# A nanobody against an archaeal MoaD/ThiS family protein

A lysine, long and positively charged, stood on a helix beside a strand whose backbone was open to pairing. This was the binding site on the target, a MoaD/ThiS family protein from a Candidatus Bathyarchaeota archaeon, and the binder was a 123-residue nanobody. Every structure and binding effect described here was computed, and none was measured.

Target sequence: MSFLYVVGRGAFRMRIRVEFVGQLREATGCGQTIVDIEKDSSLLDLVRALAKSYGAKFEERVFVIGTANEIVEDLSILLNGRVIPRDKASSTELNDNDTVVLMPEVII

Starting nanobody: QVQLQESGGGLVQAGSSLRLACAATGSISNFKGIGWYRQAPGKQRGMVAIISSGGSLEYADSVKGRFTISRDNAKNTVYLQMNSLKPEDTATYYCHAIRVSDSDGVRYISLYWGQGTQVTVSS

Predicted complex (target, then binder):
């Protein structure tokens, strides 16, 4: 039990399912992404990883321009169906098999 | 499985230099990005410097002009040259890598962290 708290490569990893809605689905070219990440990673760390993976077009729809830490006001983040306030992303813990949905506001 | 091992940390006086190294298993040219984050006690882990697979560089504003990231693909090693160190640079420095692969219309992203190396800058 206590040995499992040792920080190491692959000892405590999580798989997070990420789904995209609206313009993010179009910007990523897929509806789903699987992220393999360390247990101590935050929801903000997850969004940064997605931005690095998908590039500038995704990044500009999730982060305020010129910041890599300030999520845009018109992005909704759901963790297992619960809305997470964007100012809580850095303090929100993730668990193995969590589902995160990113839902930007879409102008019809 | 990817393993990252940092080295080169230590206790130095302000104005000094240090060079950190991150040795990786496997080829570092296969990572979408690899580089350095740091975390001071009570603070969130923050980006310091990243080098992408295409060679582009990204630095935190607080280290621009003082820190230089580089890589040696033959040694599977990424370096952080830290010059003009300040007490506010005191932190645990972590090597970080991101790997991306696409299969069957699903993107797989894997994030890796080293164990960290302590850098302490005294005034």

Residues were numbered sequentially along each chain, without an antibody numbering scheme. All substitutions were in the binder, and each variant was made from and compared with the template, the best design up to that point.

At the start, the binder's CDR3 loop ran alongside the target strand, where Arg107, Ile109 and Leu111 made backbone hydrogen bonds with target Ile34 and Asp36. The binder's Ile98 and Lys32 touched the helix at target Lys52 and Ser53, respectively.

## The CDR3 strand and its flanks

Under arginine in place of Asp102, glutamate in place of Arg107 and valine in place of Leu111, predicted affinity went up. Arg107 had hydrogen-bonded to target Ser53, whereas Glu107 bonded to target Thr33 and Tyr54, whose hydroxyls are good partners for a carboxylate. Val111 kept the backbone bonds to target Arg13 and Asp36 and the contact with target Ile37, but no longer reached target Ala49. Position 102 had no lasting contact in either form. Elsewhere, Val106, Tyr108 and Ile109 gained contacts with target Ile34, Arg15 and Tyr54, respectively. No single substitution could be credited, and the variant became the template.

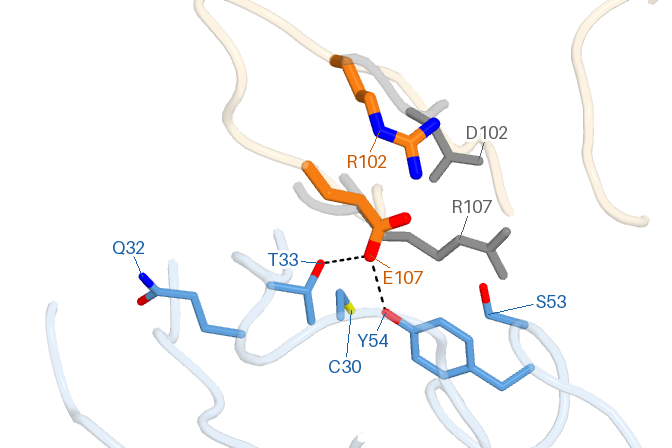
Glutamate in place of Arg107 and arginine in place of Asp102, with old side chains in gray, new ones in orange, and target residues including Thr33, Ser53 and Tyr54 in blue. Here and below, any dashes link polar atoms that lie close in one sampled model; a bond that most other predictions lack is treated as absent in the text.

With leucine in place of Glu58, phenylalanine in place of Ile98 and arginine in place of Tyr108, the modelled complex was likely far looser than the template's. No reliable binding geometry emerged, so only the old contacts offered clues. Glu58, in CDR2, had formed a salt bridge with target Lys52, which leucine cannot do, and Ile98 had rested against the same lysine. Tyr108 had lain against target Arg15 and Ile34, where an arginine might meet charge repulsion. The template was kept.

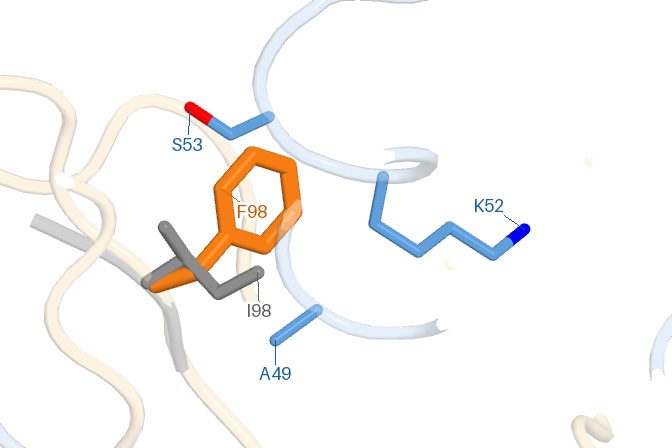
Phenylalanine in place of Ile98, laid onto the template's pose, near target Ala49, Lys52 and Ser53.

Leucine in place of Ile98, together with serine in place of Val111, was predicted to be strongly unfavorable for binding. The variant could not be placed on the target with confidence and was dropped. Leucine would reshape the contact with target Lys52, while serine offers little surface to target Ile37 and favors a strand less than valine does.

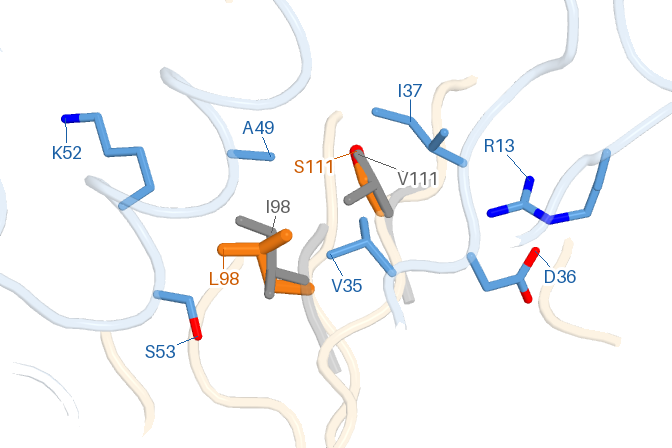
Serine in place of Val111 and leucine in place of Ile98, laid onto the template's pose, near target Ile37, Ala49 and Lys52.

Against a variant with isoleucine in place of Val106, arginine in place of Glu107 and isoleucine in place of Val111, the template held a large predicted advantage. The new pose was uncertain. Arginine removed the carboxylate that had bonded to target Thr33 and Tyr54, and the isoleucines added bulk beside target Ile34 and Ile37. The starting design had accommodated Arg107, so the combination may have been what mattered.

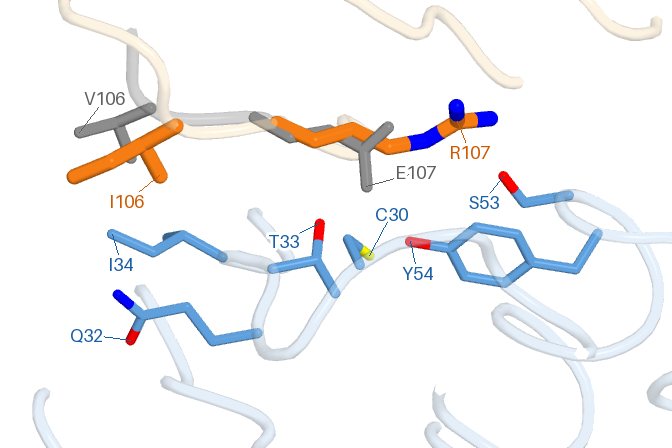
Arginine in place of Glu107 and isoleucine in place of Val106, near target Thr33, Ile34 and Tyr54.

## CDR1 and the target helix

Threonine in place of Gly33 seemed to enhance computed affinity. The glycine had made no lasting contact, and the threonine only grazed target Lys52. So light a touch hardly explained the gain, and threonine may instead have steadied CDR1 by restricting its backbone. The substitution was carried forward.

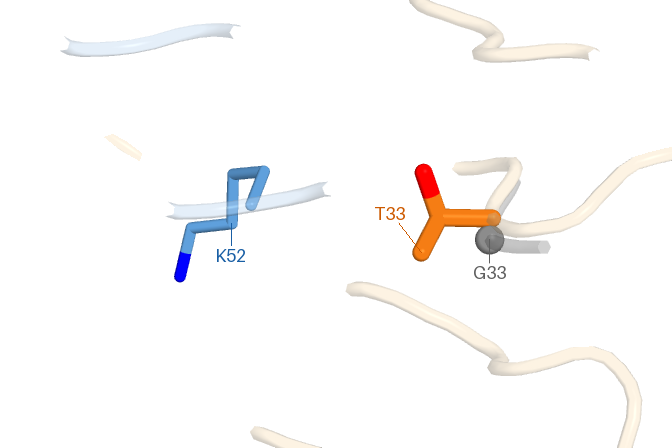
Threonine in place of the binder's Gly33, beside target Lys52.

With leucine in place of Lys32, predicted affinity decreased sharply. Lys32 had merely brushed target Ser53, yet this substitution alone left no dependable pose. The contact did not account for so large an effect, though the position may need lysine's reach or its polar tip. Lys32 was retained.

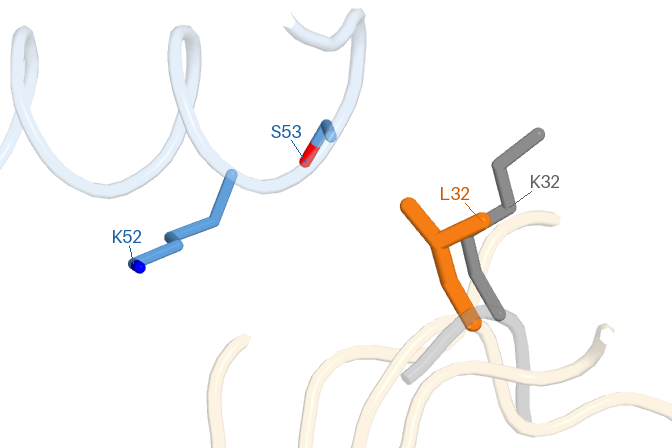
Leucine in place of Lys32, near target Lys52 and Ser53.

## CDR2 and the paired stretch of CDR3

Under glycine in place of the binder's Ser53 and isoleucine in place of Val106, modelled affinity held roughly steady. Position 53, in CDR2, had no persistent contact before or after, and Ile106 leaned on target Ile34 as valine had. The template was unchanged.

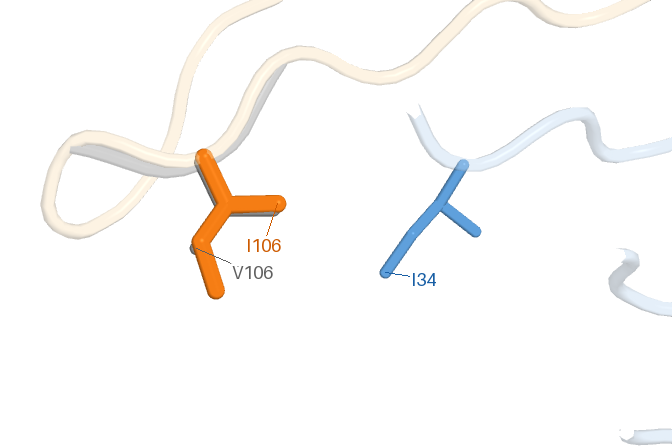
Isoleucine in place of Val106, beside target Ile34.

The complex bearing glutamate in place of Ser103, arginine in place of Glu107 and isoleucine in place of Val111 was predicted to be much looser than the template's. Its geometry was unresolved. Ser103 had made no regular contact, so suspicion fell on Arg107 and Ile111, a pair that had already accompanied one large loss. The variant was set aside.

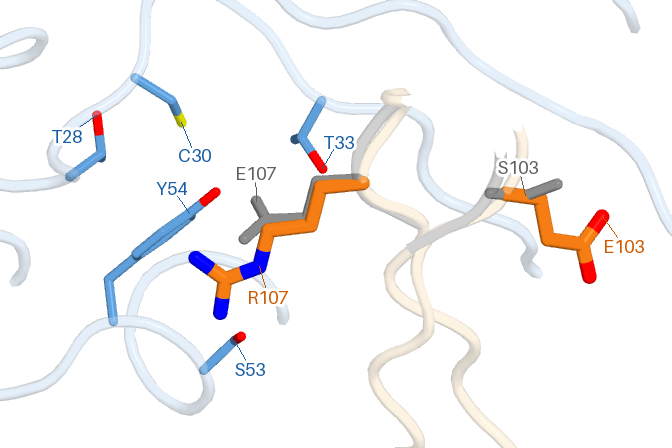
Arginine in place of Glu107 and glutamate in place of Ser103, near target Cys30, Thr33 and Tyr54.

Isoleucine in place of Val106, on its own, was about neutral for predicted binding. Both side chains met target Ile34, and the extra carbon apparently added nothing useful. This made Ile106 an unlikely cause of the earlier loss in which it had figured. Val106 stayed in the template.

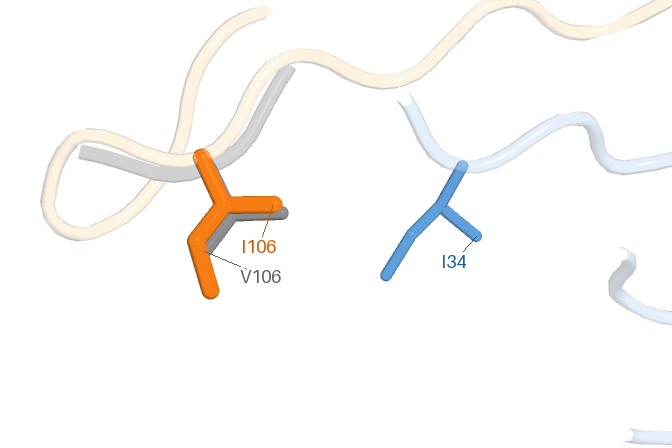
Isoleucine in place of Val106, with target Ile34 alongside.

For histidine in place of Glu107, aspartate in place of Tyr108, tryptophan in place of Val111 and histidine in place of Tyr112, the computed comparison went heavily to the template. No trustworthy complex was obtained. The variant gave up the carboxylate at target Thr33 and Tyr54, as well as the tyrosines that had lain against target Arg15 and Arg13. Tryptophan may also have been too bulky beside target Ile37, but the effects could not be separated.

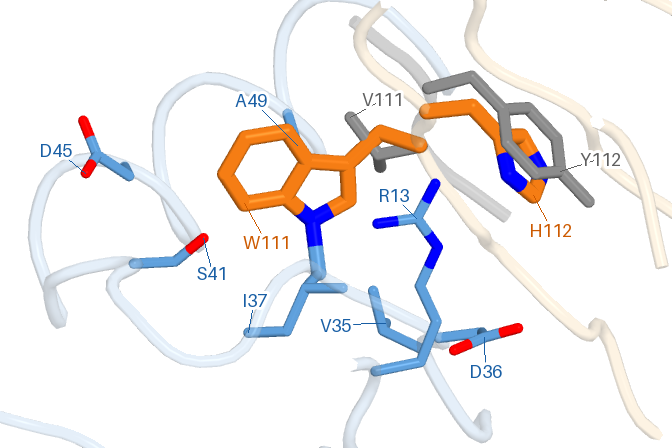
Tryptophan in place of Val111 and histidine in place of Tyr112, near target Arg13, Ile37 and Ala49.

Leucine in place of Ile109, threonine in place of Ser110 and alanine in place of Val111 seemed to diminish predicted affinity greatly. The variant found no settled position and was discarded. Ile109 had paired with the backbone of target Ile34 and Asp36 while nestling among target Thr33, Val35, Ser53 and Tyr54, and Ser110 had touched target Asp36. Leucine and alanine lack the branching near the backbone that favors a strand, which may have weakened the pairing.

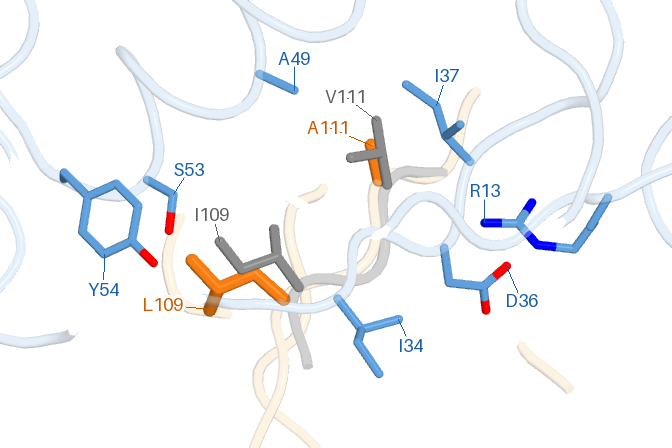
Leucine in place of Ile109 and alanine in place of Val111, laid onto the template's pose, near target Ile34, Asp36, Ile37 and Tyr54.

With tyrosine in place of Glu107, valine in place of Ile109, alanine in place of Val111 and tryptophan in place of Tyr112, modelled affinity decreased steeply. Again the pose was in doubt, and the template stood. The smaller residues at 109 and 111 may have left gaps between the target's strand and helix, while larger rings had to fit near target Tyr54 and Arg13.

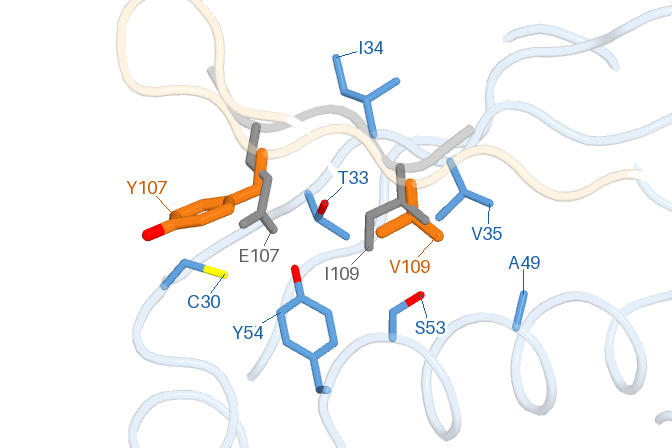
Valine in place of Ile109 and tyrosine in place of Glu107, near target Thr33, Val35 and Tyr54.

Under glycine in place of the binder's Ser53 alone, predicted affinity stayed about level. Neither residue engaged the target consistently, which fitted the indifference seen earlier at this position. The substitution was not adopted.

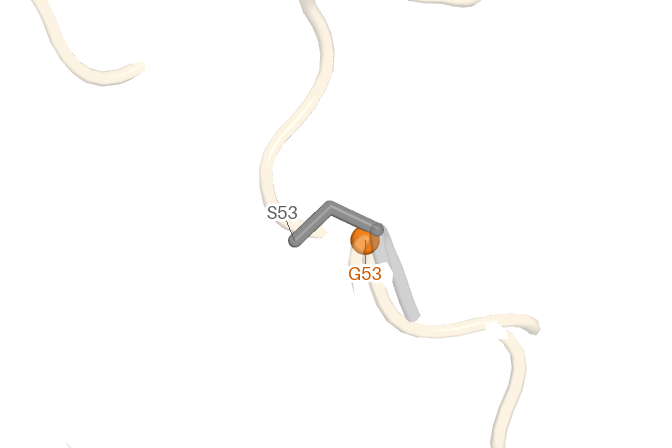
Glycine in place of the binder's Ser53, with no target residue close enough to be drawn.

With threonine in place of Leu57, isoleucine in place of Val106 and isoleucine in place of Val111, the computed complex was likely far looser than the template's. Position 57 stayed clear of the target, and Ile106 still met target Ile34. Ile111 kept the backbone bonds and the contact with target Ile37, and also reached target Ala49. Meanwhile Ile98 lost its contact with target Ala49, and Tyr108 its contact with target Arg15. Every variant carrying Ile111 had fared badly, suggesting that its rigid bulk displaced neighbors, although an effect of Thr57 could not be excluded. The template was kept.

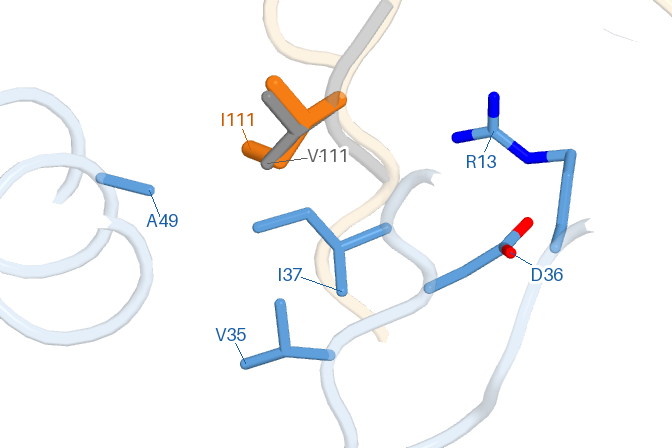
Isoleucine in place of Val111, near target Arg13, Asp36, Ile37 and Ala49.

## The CDR3 bend and the groove beside the helix

Glycine in place of the binder's Ser53, proline in place of Ser103, glycine in place of Asp104 and isoleucine in place of Val106 were together favorable for predicted binding. The contacts did not explain it, since only position 106 touched the target, at its Ile34, as before. Gly53 and Ile106 had been neutral separately and together, which pointed toward Pro103 and Gly104. Proline followed by glycine often forms a turn and may have preshaped CDR3 for pairing. All four substitutions entered the template.

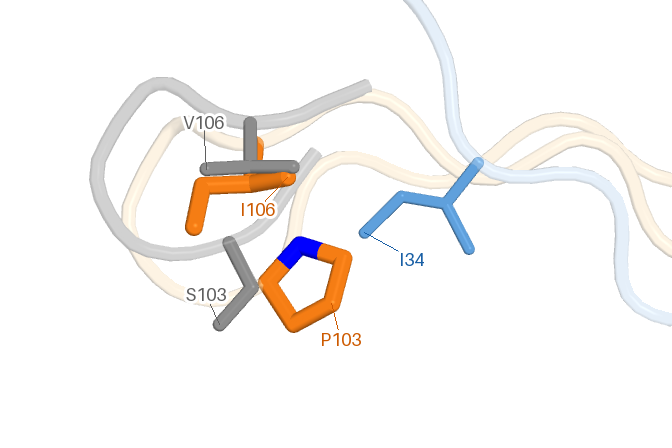
Isoleucine in place of Val106 and proline in place of Ser103, with target Ile34.

Threonine in place of Ile106 with glutamate in place of Val111 gave the variant the predicted advantage over the template. Thr106 preserved the contact with target Ile34. Glu111 kept the backbone bonds, traded target Ile37 for Ala49, and formed a salt bridge with target Lys52. The binder's Tyr37 and His96 also closed against that lysine, and Lys32 hydrogen-bonded to the backbone of target Ser53. In exchange, Glu58 lost its bridge to target Lys52, and Ile98 left target Ala49. The new charge pair, formed directly from the paired strand, was a plausible source of the gain, but it was not tested apart from Thr106. Both substitutions were kept.

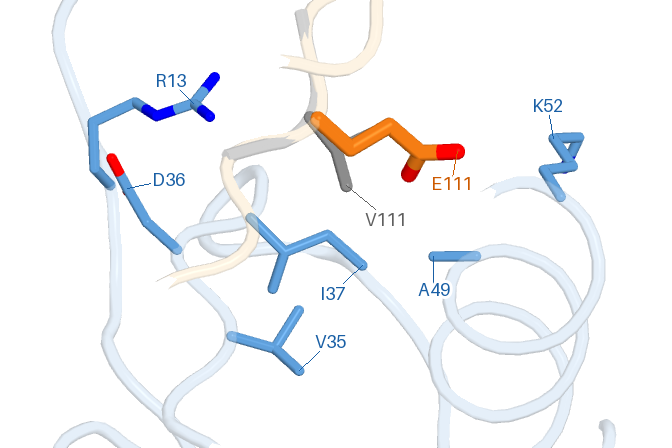
Glutamate in place of Val111, near target Arg13, Asp36, Ala49 and Lys52.

## What the target wants from a binder

That variant was the best overall, with a confidently modelled interface and predicted binding far better than that of the starting design.

Final nanobody: QVQLQESGGGLVQAGSSLRLACAATGSISNFKTIGWYRQAPGKQRGMVAIISGGGSLEYADSVKGRFTISRDNAKNTVYLQMNSLKPEDTATYYCHAIRVSRPGGTEYISEYWGQGTQVTVSS

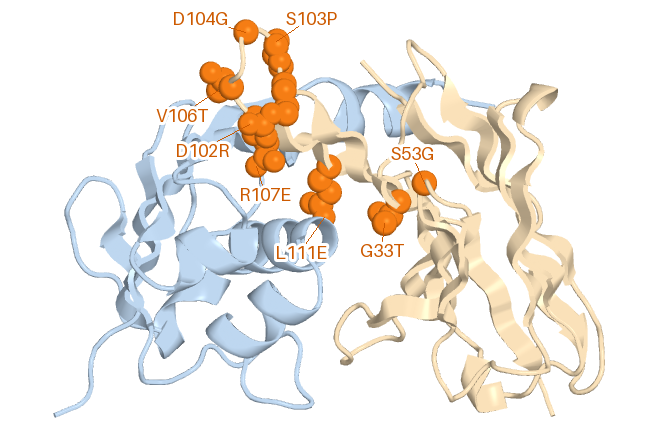
The whole final complex, with the target in pale blue, the binder in pale orange and the side chains that differ from the start as orange spheres.

The predictions favored a CDR3 whose positions 107, 109 and 111 paired through the backbone with target Ile34 and Asp36. The preferred side chains were glutamate at 107 for the hydroxyls of target Thr33 and Tyr54, isoleucine at 109 between strand and helix, and glutamate at 111 within reach of target Lys52. Tyrosines at 108 and 112 lay against target Arg15 and Arg13, and position 106 accepted valine, isoleucine or threonine beside target Ile34. Lysine at 32 and threonine at 33 were favored in CDR1, and probably a proline and glycine turn at 103 and 104.

The clearest substitution to avoid was leucine in place of Lys32. The predictions also ran against variants that replaced Ile98, Glu107, Tyr108, Ile109 or Tyr112, or that put serine, alanine, isoleucine or tryptophan at 111, although each of those was seen only alongside other substitutions.